# Notebook: a minibinder for a cupin from Paracoccus halophilus

A tryptophan stands out in this target site: a broad aromatic side chain on a strand, with a leucine before it and an arginine after it. Any binder that lies along this strand has to deal with a large greasy surface and a positive charge side by side. The target is a cupin, a family known for its barrel of beta strands, and the sequence may be one domain of the protein.

Target: MSKDIMPEGTKLGPVGSEVIYENDLVRVWSLRLPAGATQDWHRHDLDYLVIPIVPSDNNVMVFADGREKPTTETPGDALWRQAGPPHKLENRGTIDYQNVLVEFKKS

Starting minibinder, 76 residues: MLLEEIVVALALALESLPETRSDRERSRRRVRASMRALGFDAEFGPFESPDVVDLTLTRDGVEYPFRLRFDDEESN

In silico complex, binder last:
């Protein structure tokens, strides 16, 4: 419960850059996140799958309570994650990161 | 473009996998059927654990290996 509290005035953006496919069961996003850039505050209200298109060894999820979680994402991984608290994704590396993210509409 | 198509196919095949994770054989049959409908053969690897399973998709003789990771610990 405390993990869902955002700083006052914080606005939540989309979970990706562009929706590339959608039907009754899934919504699929592409994300492009240049080196040094941040995907601003967003929240996953649905369970989702992350499929990295390029490797990244320095992406960091930053949560509203200040917790940081480095992500281990390698092409070939398909990372299933539960809906969770708001976070940012910071690309602290030198590689332009890309993924495909699938939201599961049912359940 | 082709990679995006494969990812979408994988996503559709896996949409119910979290709900049926404890029923491995039913989940595998659903994944294989969904992938076959999209033109892919699907083969689950020999490595299994509660949180990791390998899945290889094959179309036109080309293999696309995936390591499915269930990252439940992130929500805690």
């Amino acid at each position: 419960m405390s993990k869902d509290i955002m700083p006052e005035g914080t606005k939540l953006g989309p979970v990706g850059s562009e929706v590339i496919y959608e039907n009754d069961l899934v919504r699929v996003w592409s994300l492009r996140l240049p080196a040094g850039a941040t995907q601003d505050w967003h929240r996953h209200d649905l369970d989702y799958l992350v499929i990295p298109i390029v490797p990244s060894d320095n992406n960091v999820m930053v949560f509203a309570d200040g917790r940081e979680k480095p992500t281990t994402e390698t092409p070939g991984d398909a990372l299933w994650r539960q809906a969770g608290p708001p976070h940012k994704l910071e690309n602290r590396g030198t590689i332009d990161y890309q993924n495909v993210l699938v939201e599961f509409k049912k359940s | 473009m082709l990679l995006e198509e494969i990812v979408v196919a994988l996503a559709l095949a896996l949409e119910s996998l979290p709900e049926t994770r404890s029923d491995r054989e039913r989940s595998r049959r659903r994944v294989r059927a969904s992938m076959r409908a999209l033109g892919f053969d699907a083969e689950f690897g020999p490595f299994e654990s509660p949180d990791v399973v390998d899945l290889t998709l094959t179309r036109d003789g080309v293999e696309y290996p995936f390591r499915l990771r269930f990252d439940d610990e992130e929500s805690n």

Every structure and every outcome below is computed, not measured, so whether any of these designs really binds is unknown.

The target's tryptophan is Trp80. In the starting design, Phe70 of the binder packs against it. Two parts of the binder make the interface. Helix 1 lays Val7, Leu10, Ala11 and Leu14 over target residues Ile51, Val100, Val102 and Leu49. Strand 3 pairs its backbone with the target strand at Gly76, Ala78 and Trp80, while its Arg69 forms a salt bridge with Asp77 and its Asp71 forms salt bridges with Lys69 and Arg81. The starting design is the first current lead, and each variant is compared with the lead of its moment.

## Leu12Ile + Glu73Met

This variant changes Leu12 in helix 1 and Glu73 in a loop. There is no predicted change, and the starting design remains the current lead. Residue 12 has no lasting target contact in either form. Glu73 only grazes target Lys69, whereas Met73 packs on Met61, Phe63, Lys69 and Arg81, and its backbone hydrogen-bonds to Arg67. The added contact brings no visible benefit.

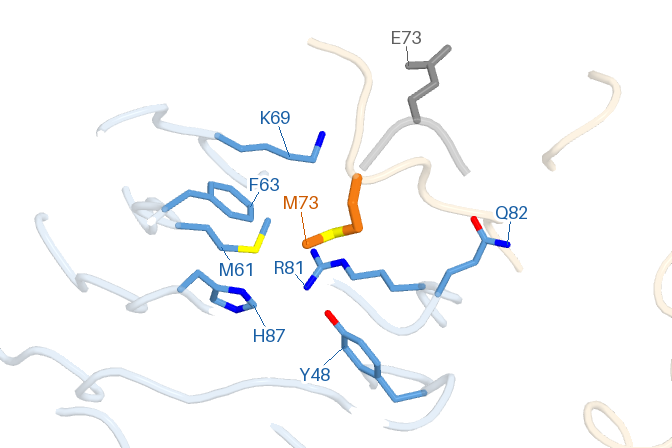
Glu73Met near target residues Met61, Phe63, Lys69 and Arg81, with the old side chain gray, the new one orange, the target's residues blue, and the old binder laid onto the new pose. The close-ups each come from a single predicted structure, whose polar contacts are dashed; the text counts only contacts that most of the models share.

## Phe66Tyr

Here a single change adds a hydroxyl to the ring at position 66 in strand 3. The result is a predicted gain, and Tyr66 joins the current lead. Both rings pack on target Gly76, so the contacts do not explain the improvement. The hydroxyl's added polarity may help, but that is only an inference.

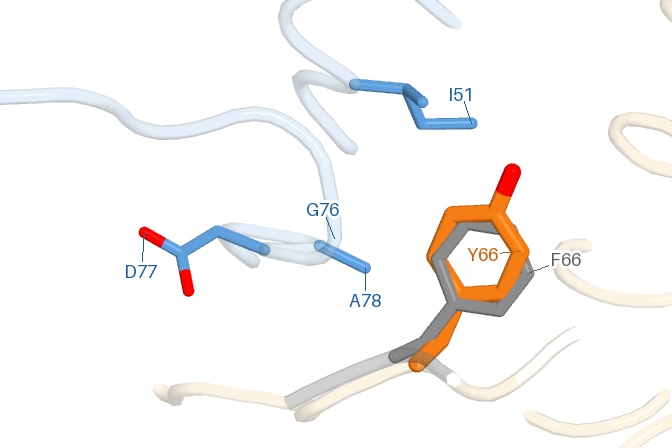
Phe66Tyr beside target residues Ile51, Gly76, Asp77 and Ala78.

## Asp71Glu + Ser75Phe

Asp71, in strand 3, is lengthened to Glu, and Ser75, in the loop after it, becomes Phe. No predicted change follows, so the lead stands. Glu71 keeps the salt bridge with target Arg81 but loses the one with Lys69, and it adds packing on Leu79. Phe75 packs on Met61, Lys69 and Arg81, where Ser75 had no lasting contact. Gains and losses may offset each other, though the pair cannot show this.

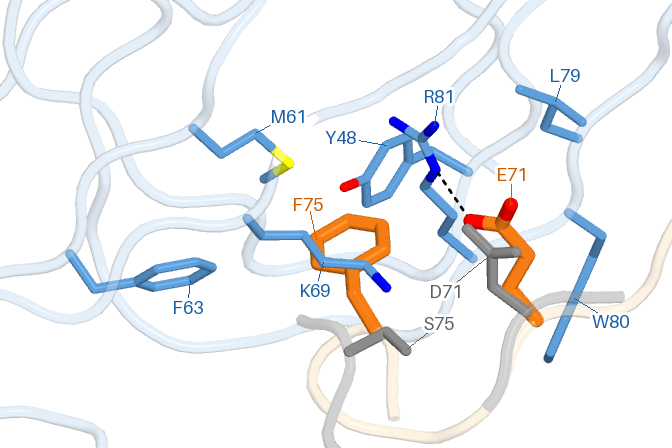
Asp71Glu and Ser75Phe near target residues Met61, Lys69, Leu79 and Arg81.

## Glu15Arg + Pro18Val

Two changes fall near the end of helix 1: an acid becomes a base, and a proline becomes a valine. Together they bring a predicted gain, and both enter the current lead. Glu15 only brushes target Phe104 and Ser107; Arg15 packs on Phe104, and its side chain hydrogen-bonds to the backbone of Lys105. Val18 packs on Trp80, which Pro18 did not reach. Both new contacts plausibly help, but the shares of the two changes cannot be separated.

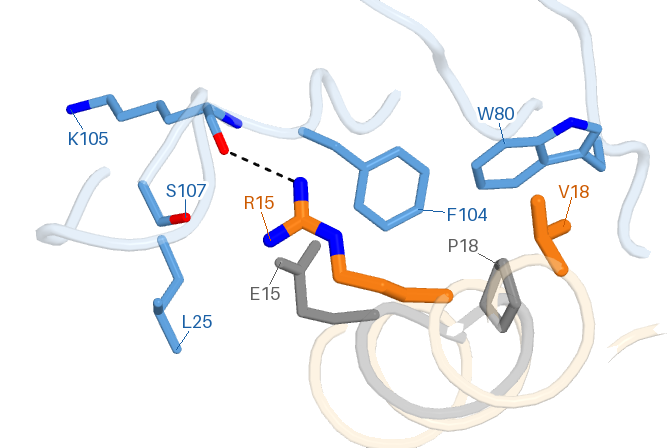
Glu15Arg and Pro18Val beside target residues Trp80, Phe104 and Lys105.

## Leu10Trp + Glu74Ile

This variant puts a much larger side chain in the middle of helix 1 and a greasy one in the loop after strand 3. It takes a predicted loss and is set aside. Trp10 does pack on target Ile51 and Ala78, but Val7 loses its packing on Val28, Ile51 and Val100. Ile74 gives up Glu74's packing on Pro85 for scattered light contacts. Trp10's bulk may disturb the helix's fit, though Ile74 could share the blame.

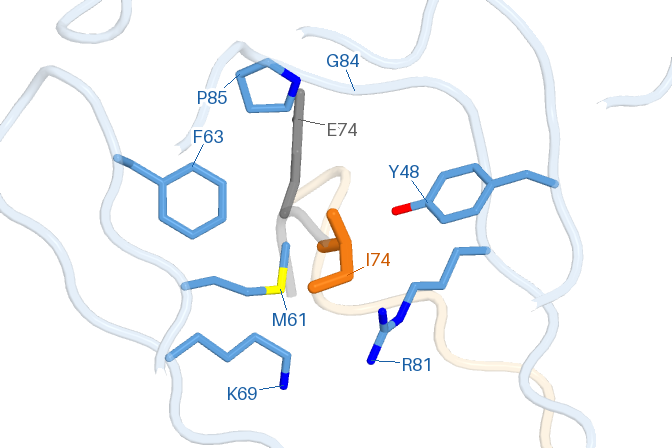
Glu74Ile near target residues Tyr48, Met61, Phe63, Arg81 and Pro85.

## Leu10Tyr + Leu68Phe

Position 10 receives another aromatic residue, this time alongside Leu68Phe in strand 3. The outcome is a large predicted loss, and the lead is unchanged. Tyr10 keeps no lasting target contact, where Leu10 touched Leu49, Ile51 and Ala78. Phe68 gains packing on Ala78, while Val7 loses Val28. A bulky, partly polar ring may suit this greasy patch poorly, but Phe68 is not cleared.

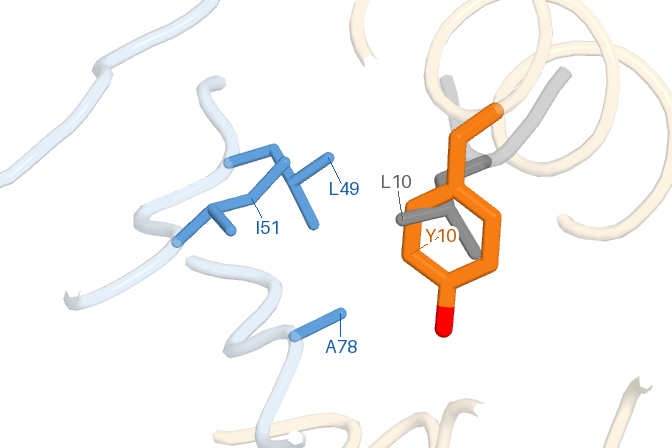
Leu10Tyr beside target residues Leu49, Ile51 and Ala78.

## Val52Gln + Glu74Lys

Val52, in strand 2, becomes polar, and Glu74, in the loop, has its charge reversed. The pair earns a predicted gain and becomes part of the current lead. Residue 52 has no lasting target contact before or after, and Lys74 trades packing on Pro85 for a light touch on Ala83. Elsewhere, Arg69 gains packing on Asp77 and a side-chain hydrogen bond to the backbone of Thr72, while Glu4 loses Tyr21. The contacts at the changed positions do not account for the result.

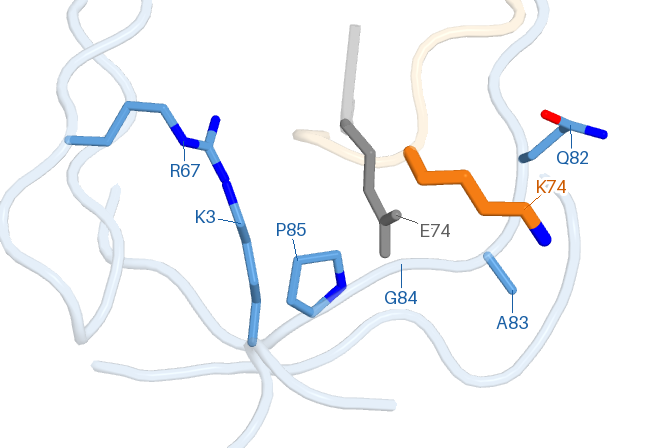
Glu74Lys near target residues Gln82, Ala83, Gly84 and Pro85.

## Arg69Tyr

Arg69, on strand 3, is replaced by an uncharged aromatic. This is a predicted loss, and Arg69 stays. Tyr69 still packs on target Asp77 and Leu79 and keeps the backbone pairing with Ala78 and Trp80. Gone are the salt bridge with Asp77 and the side-chain bond to Thr72's backbone; nearby, Asp71 loses its link to Lys69, its backbone bond with Trp80 and its packing on Arg81. Losing a positive charge opposite Asp77 is a likely part of the cost.

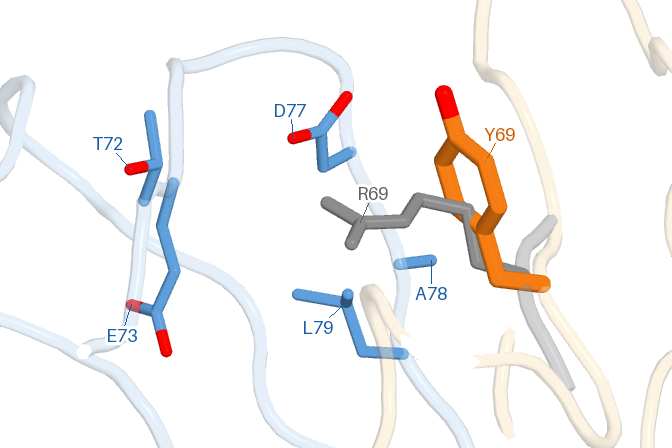
Arg69Tyr beside target residues Thr72, Asp77, Ala78 and Leu79.

## Arg67His + Asn76His

Histidine is placed at position 67 in strand 3 and at position 76, the last residue. The variant shows no predicted change and is not carried forward. Residue 67 keeps its backbone bonds with target Gly76 and Ala78, and residue 76 has no lasting contact in either form. With the pairing kept, the side chain at 67 may matter little.

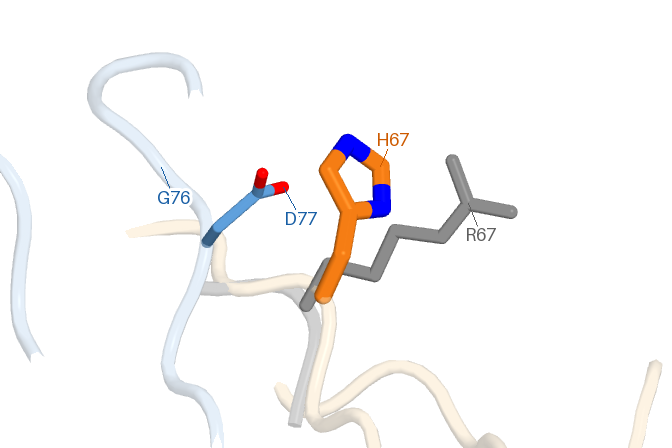
Arg67His near target residues Gly76 and Asp77.

## Leu14Val

One change trims a side chain in helix 1, leaving it greasy but smaller. It gives a predicted gain, and Val14 enters the current lead. Leu14 packs on target Leu49; Val14 packs on both Leu49 and Trp80, and Glu4 regains Tyr21. The smaller side chain may let the helix fit better here.

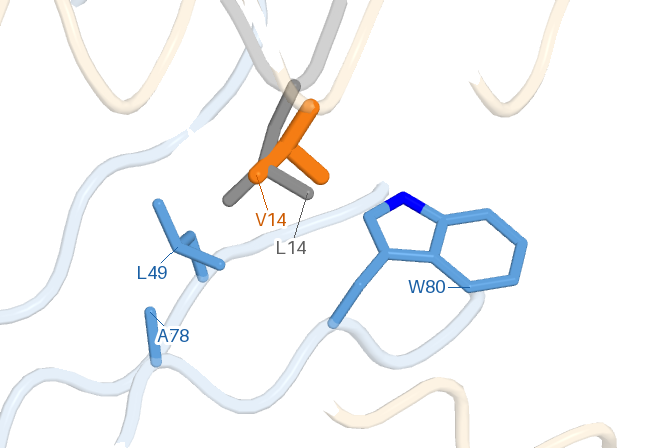
Leu14Val beside target residues Leu49, Ala78 and Trp80.

## Arg69Tyr, on the Val14 lead

The same change at position 69 is now made on the newer lead. This time there is no predicted change, and Arg69 remains by default. Tyr69 again loses the salt bridge with Asp77 and the bond to Thr72's backbone, and Asp71 again loses its backbone bond with Trp80. The contacts do not explain why the earlier penalty fades; the cost of losing Arg69 seems to depend on the rest of the design.

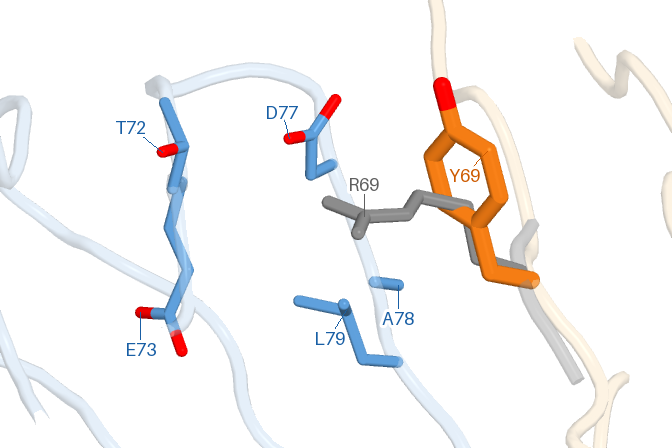
Arg69Tyr on the Val14 lead, near target residues Thr72, Asp77, Ala78 and Leu79.

## Pro50Glu

Pro50 sits in a loop and becomes a charged Glu. No predicted change results, and the lead holds. Neither residue has a lasting target contact, which fits the flat outcome.

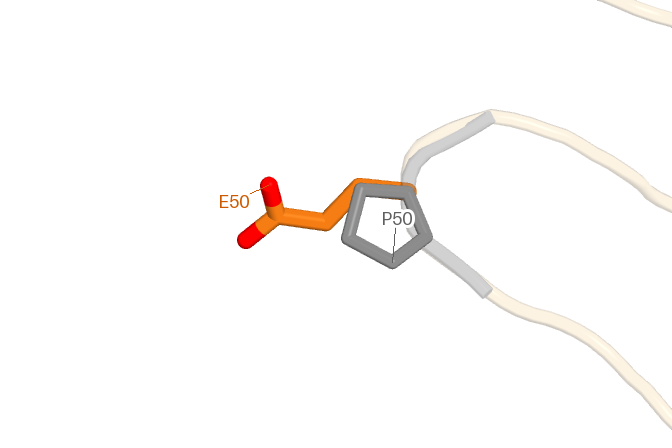
Pro50Glu, with no target residue close enough to be drawn.

## Arg69Tyr + Asp71Ser

Both charged residues of strand 3 that form salt bridges are replaced at once. Even so, there is no predicted change, and neither replacement is kept. Tyr69 retains its packing and backbone pairing, while Ser71 only skims target Trp80 and Gln82. The salt bridges with Asp77, Lys69 and Arg81 all vanish, so in this lead their combined worth looks small.

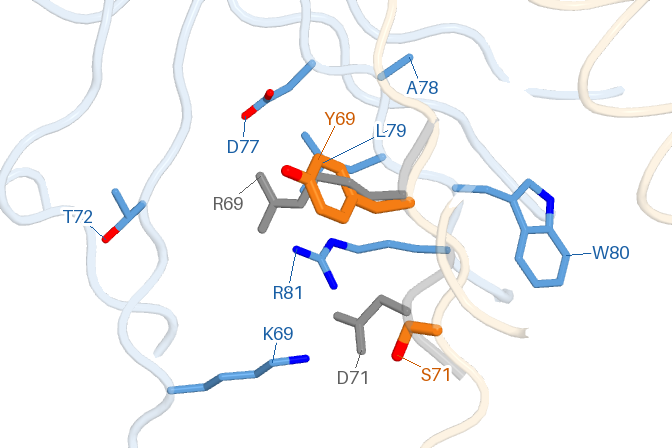
Arg69Tyr and Asp71Ser beside target residues Lys69, Asp77, Leu79 and Arg81.

## Ala11Asn + Glu73Ile

Helix 1 receives a polar residue at position 11, and the loop receives a greasy one at 73. The comparison shows no predicted change, so the lead is kept. Asn11 holds target Phe104 but swaps Val102 for Val26, and Val7 loses Val28, Ile51 and Val100 while gaining Val102. Ile73 packs on Met61, Phe63 and Arg81. New loop packing may offset a poorer helix fit, but the pair leaves that open.

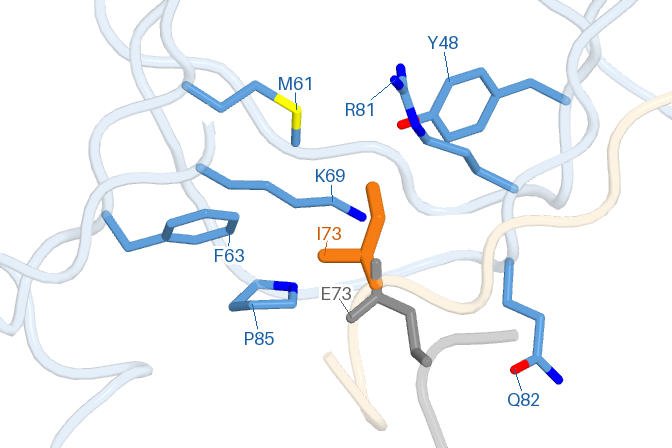
Glu73Ile near target residues Met61, Phe63, Lys69 and Arg81.

## Ser34Arg + Asp71Ser

Ser34, in helix 2, gains a charge, while Asp71 loses one. Again no predicted change appears, and the lead is untouched. Residue 34 never makes a lasting target contact. Ser71 keeps the backbone bond with target Trp80 but not the salt bridges with Lys69 and Arg81, another hint that these add little here.

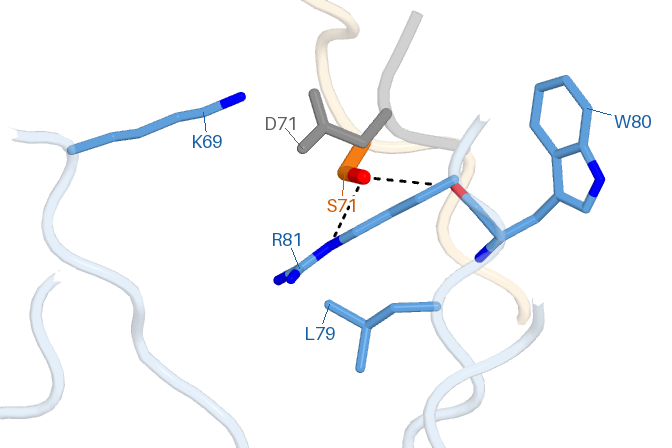
Asp71Ser beside target residues Lys69, Leu79, Trp80 and Arg81.

## Arg67Tyr + Asp72His

Position 67 becomes aromatic, and Asp72, in the loop after strand 3, becomes His. The variant brings no predicted change and is dropped. Tyr67 keeps both backbone bonds, with Gly76 and Ala78, and His72 adds only a faint touch on Trp80 to the one on Gln82. As with His67, the preserved pairing may be what counts.

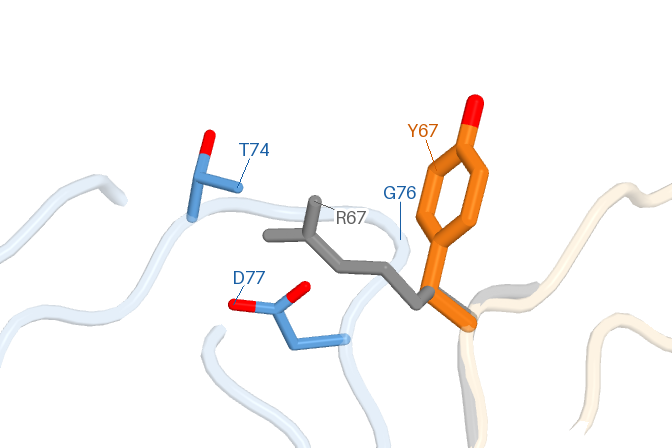
Arg67Tyr near target residues Thr74, Gly76 and Asp77.

## Glu4Leu

Near the start of helix 1, an acid becomes a greasy residue. There is no predicted change, and Glu4 stays in the lead. Both side chains pack on target Tyr21, so the contact survives the loss of charge.

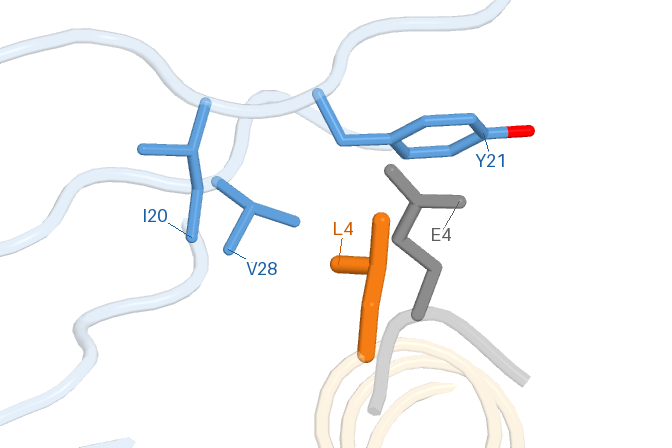
Glu4Leu beside target residues Ile20, Tyr21 and Val28.

## Asp71Tyr + Asp72Val

Two neighboring acids give way to an aromatic and an aliphatic residue. The variant matches the lead, with no predicted change, and is not adopted. Tyr71 packs on target Leu79 and Arg81 and keeps the backbone bond with Trp80, but both salt bridges are gone. Val72 makes only light contact. Packing may stand in for charge here.

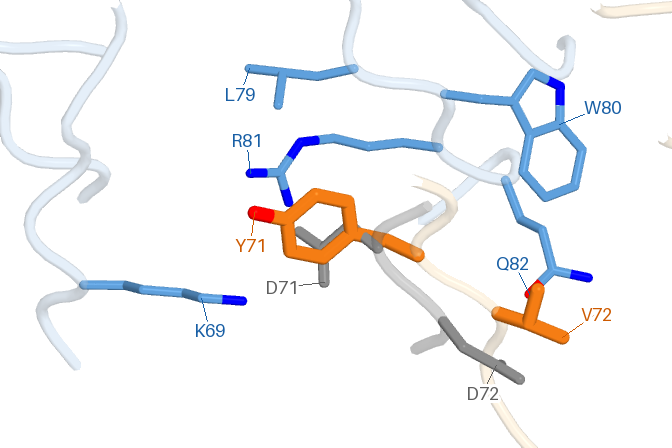
Asp71Tyr and Asp72Val near target residues Leu79, Trp80, Arg81 and Gln82.

## Glu4Arg + Asp71Gly

Glu4 has its charge reversed, and Asp71 loses its side chain altogether. Once more there is no predicted change, and the lead stands. Arg4 still packs on target Tyr21, while Gly71 keeps no lasting contact. Together with Glu4Leu, this suggests that charge at position 4 matters little.

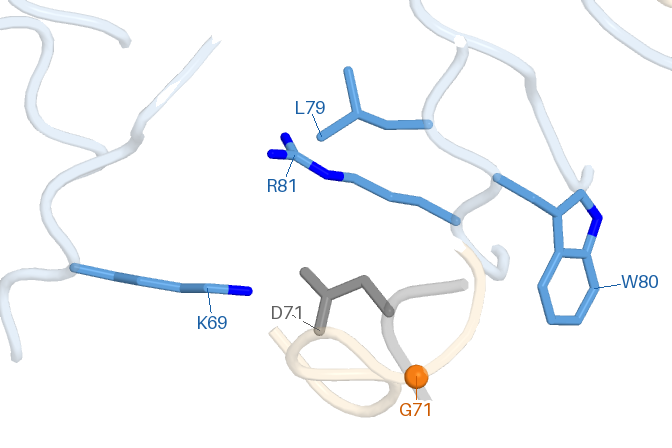
Asp71Gly beside target residues Lys69, Leu79, Trp80 and Arg81.

## The best design

The overall best is the Val14 lead, which carries Leu14Val, Glu15Arg, Pro18Val, Val52Gln, Phe66Tyr and Glu74Lys. Against the starting design it shows a large predicted gain, with a confidently predicted interface.

Final sequence: MLLEEIVVALALAVRSLVETRSDRERSRRRVRASMRALGFDAEFGPFESPDQVDLTLTRDGVEYPYRLRFDDEKSN

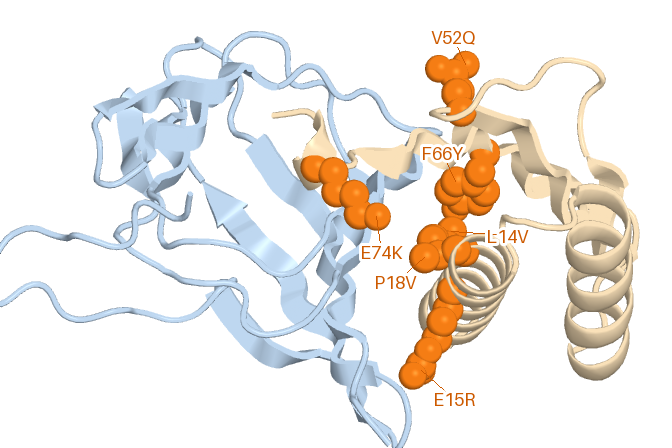
The whole final complex, with the target pale blue, the binder pale orange, and the side chains that differ from the start shown as orange spheres.

## What this target wants from a binder

The predictions favor a helix with a compact, greasy face. Val7, Leu10, Ala11 and Val14 cover target residues Val28, Leu49, Ile51, Ala78, Val100, Val102 and Phe104, and Val14 and Val18 reach Trp80. Position 14 gives the clearest lesson, since Val beats Leu there on its own. At position 10, Leu is the safer choice: Trp and Tyr both accompany predicted losses, though each came with a second change. Arg15 and Val18 are favored as a pair.

On strand 3, the predictions favor keeping the backbone pairing of residues 67 and 69 with Gly76, Ala78 and Trp80. Tyr66 is preferred over Phe on its own evidence. Arg69 suits Asp77 and is the cautious choice, although Tyr costs something in one lead and nothing visible in a later one.

Other positions look forgiving. Position 71 accepts Glu, Ser, Tyr or Gly without a predicted change, always in combination, so its salt bridges are not a proven need. Position 4 tolerates Leu alone and Arg in a pair. Greasy residues at 73 add contacts but no predicted gain, a reminder that more contact is not always better. Gln52 and Lys74 are worth keeping together, for reasons the contacts do not reveal.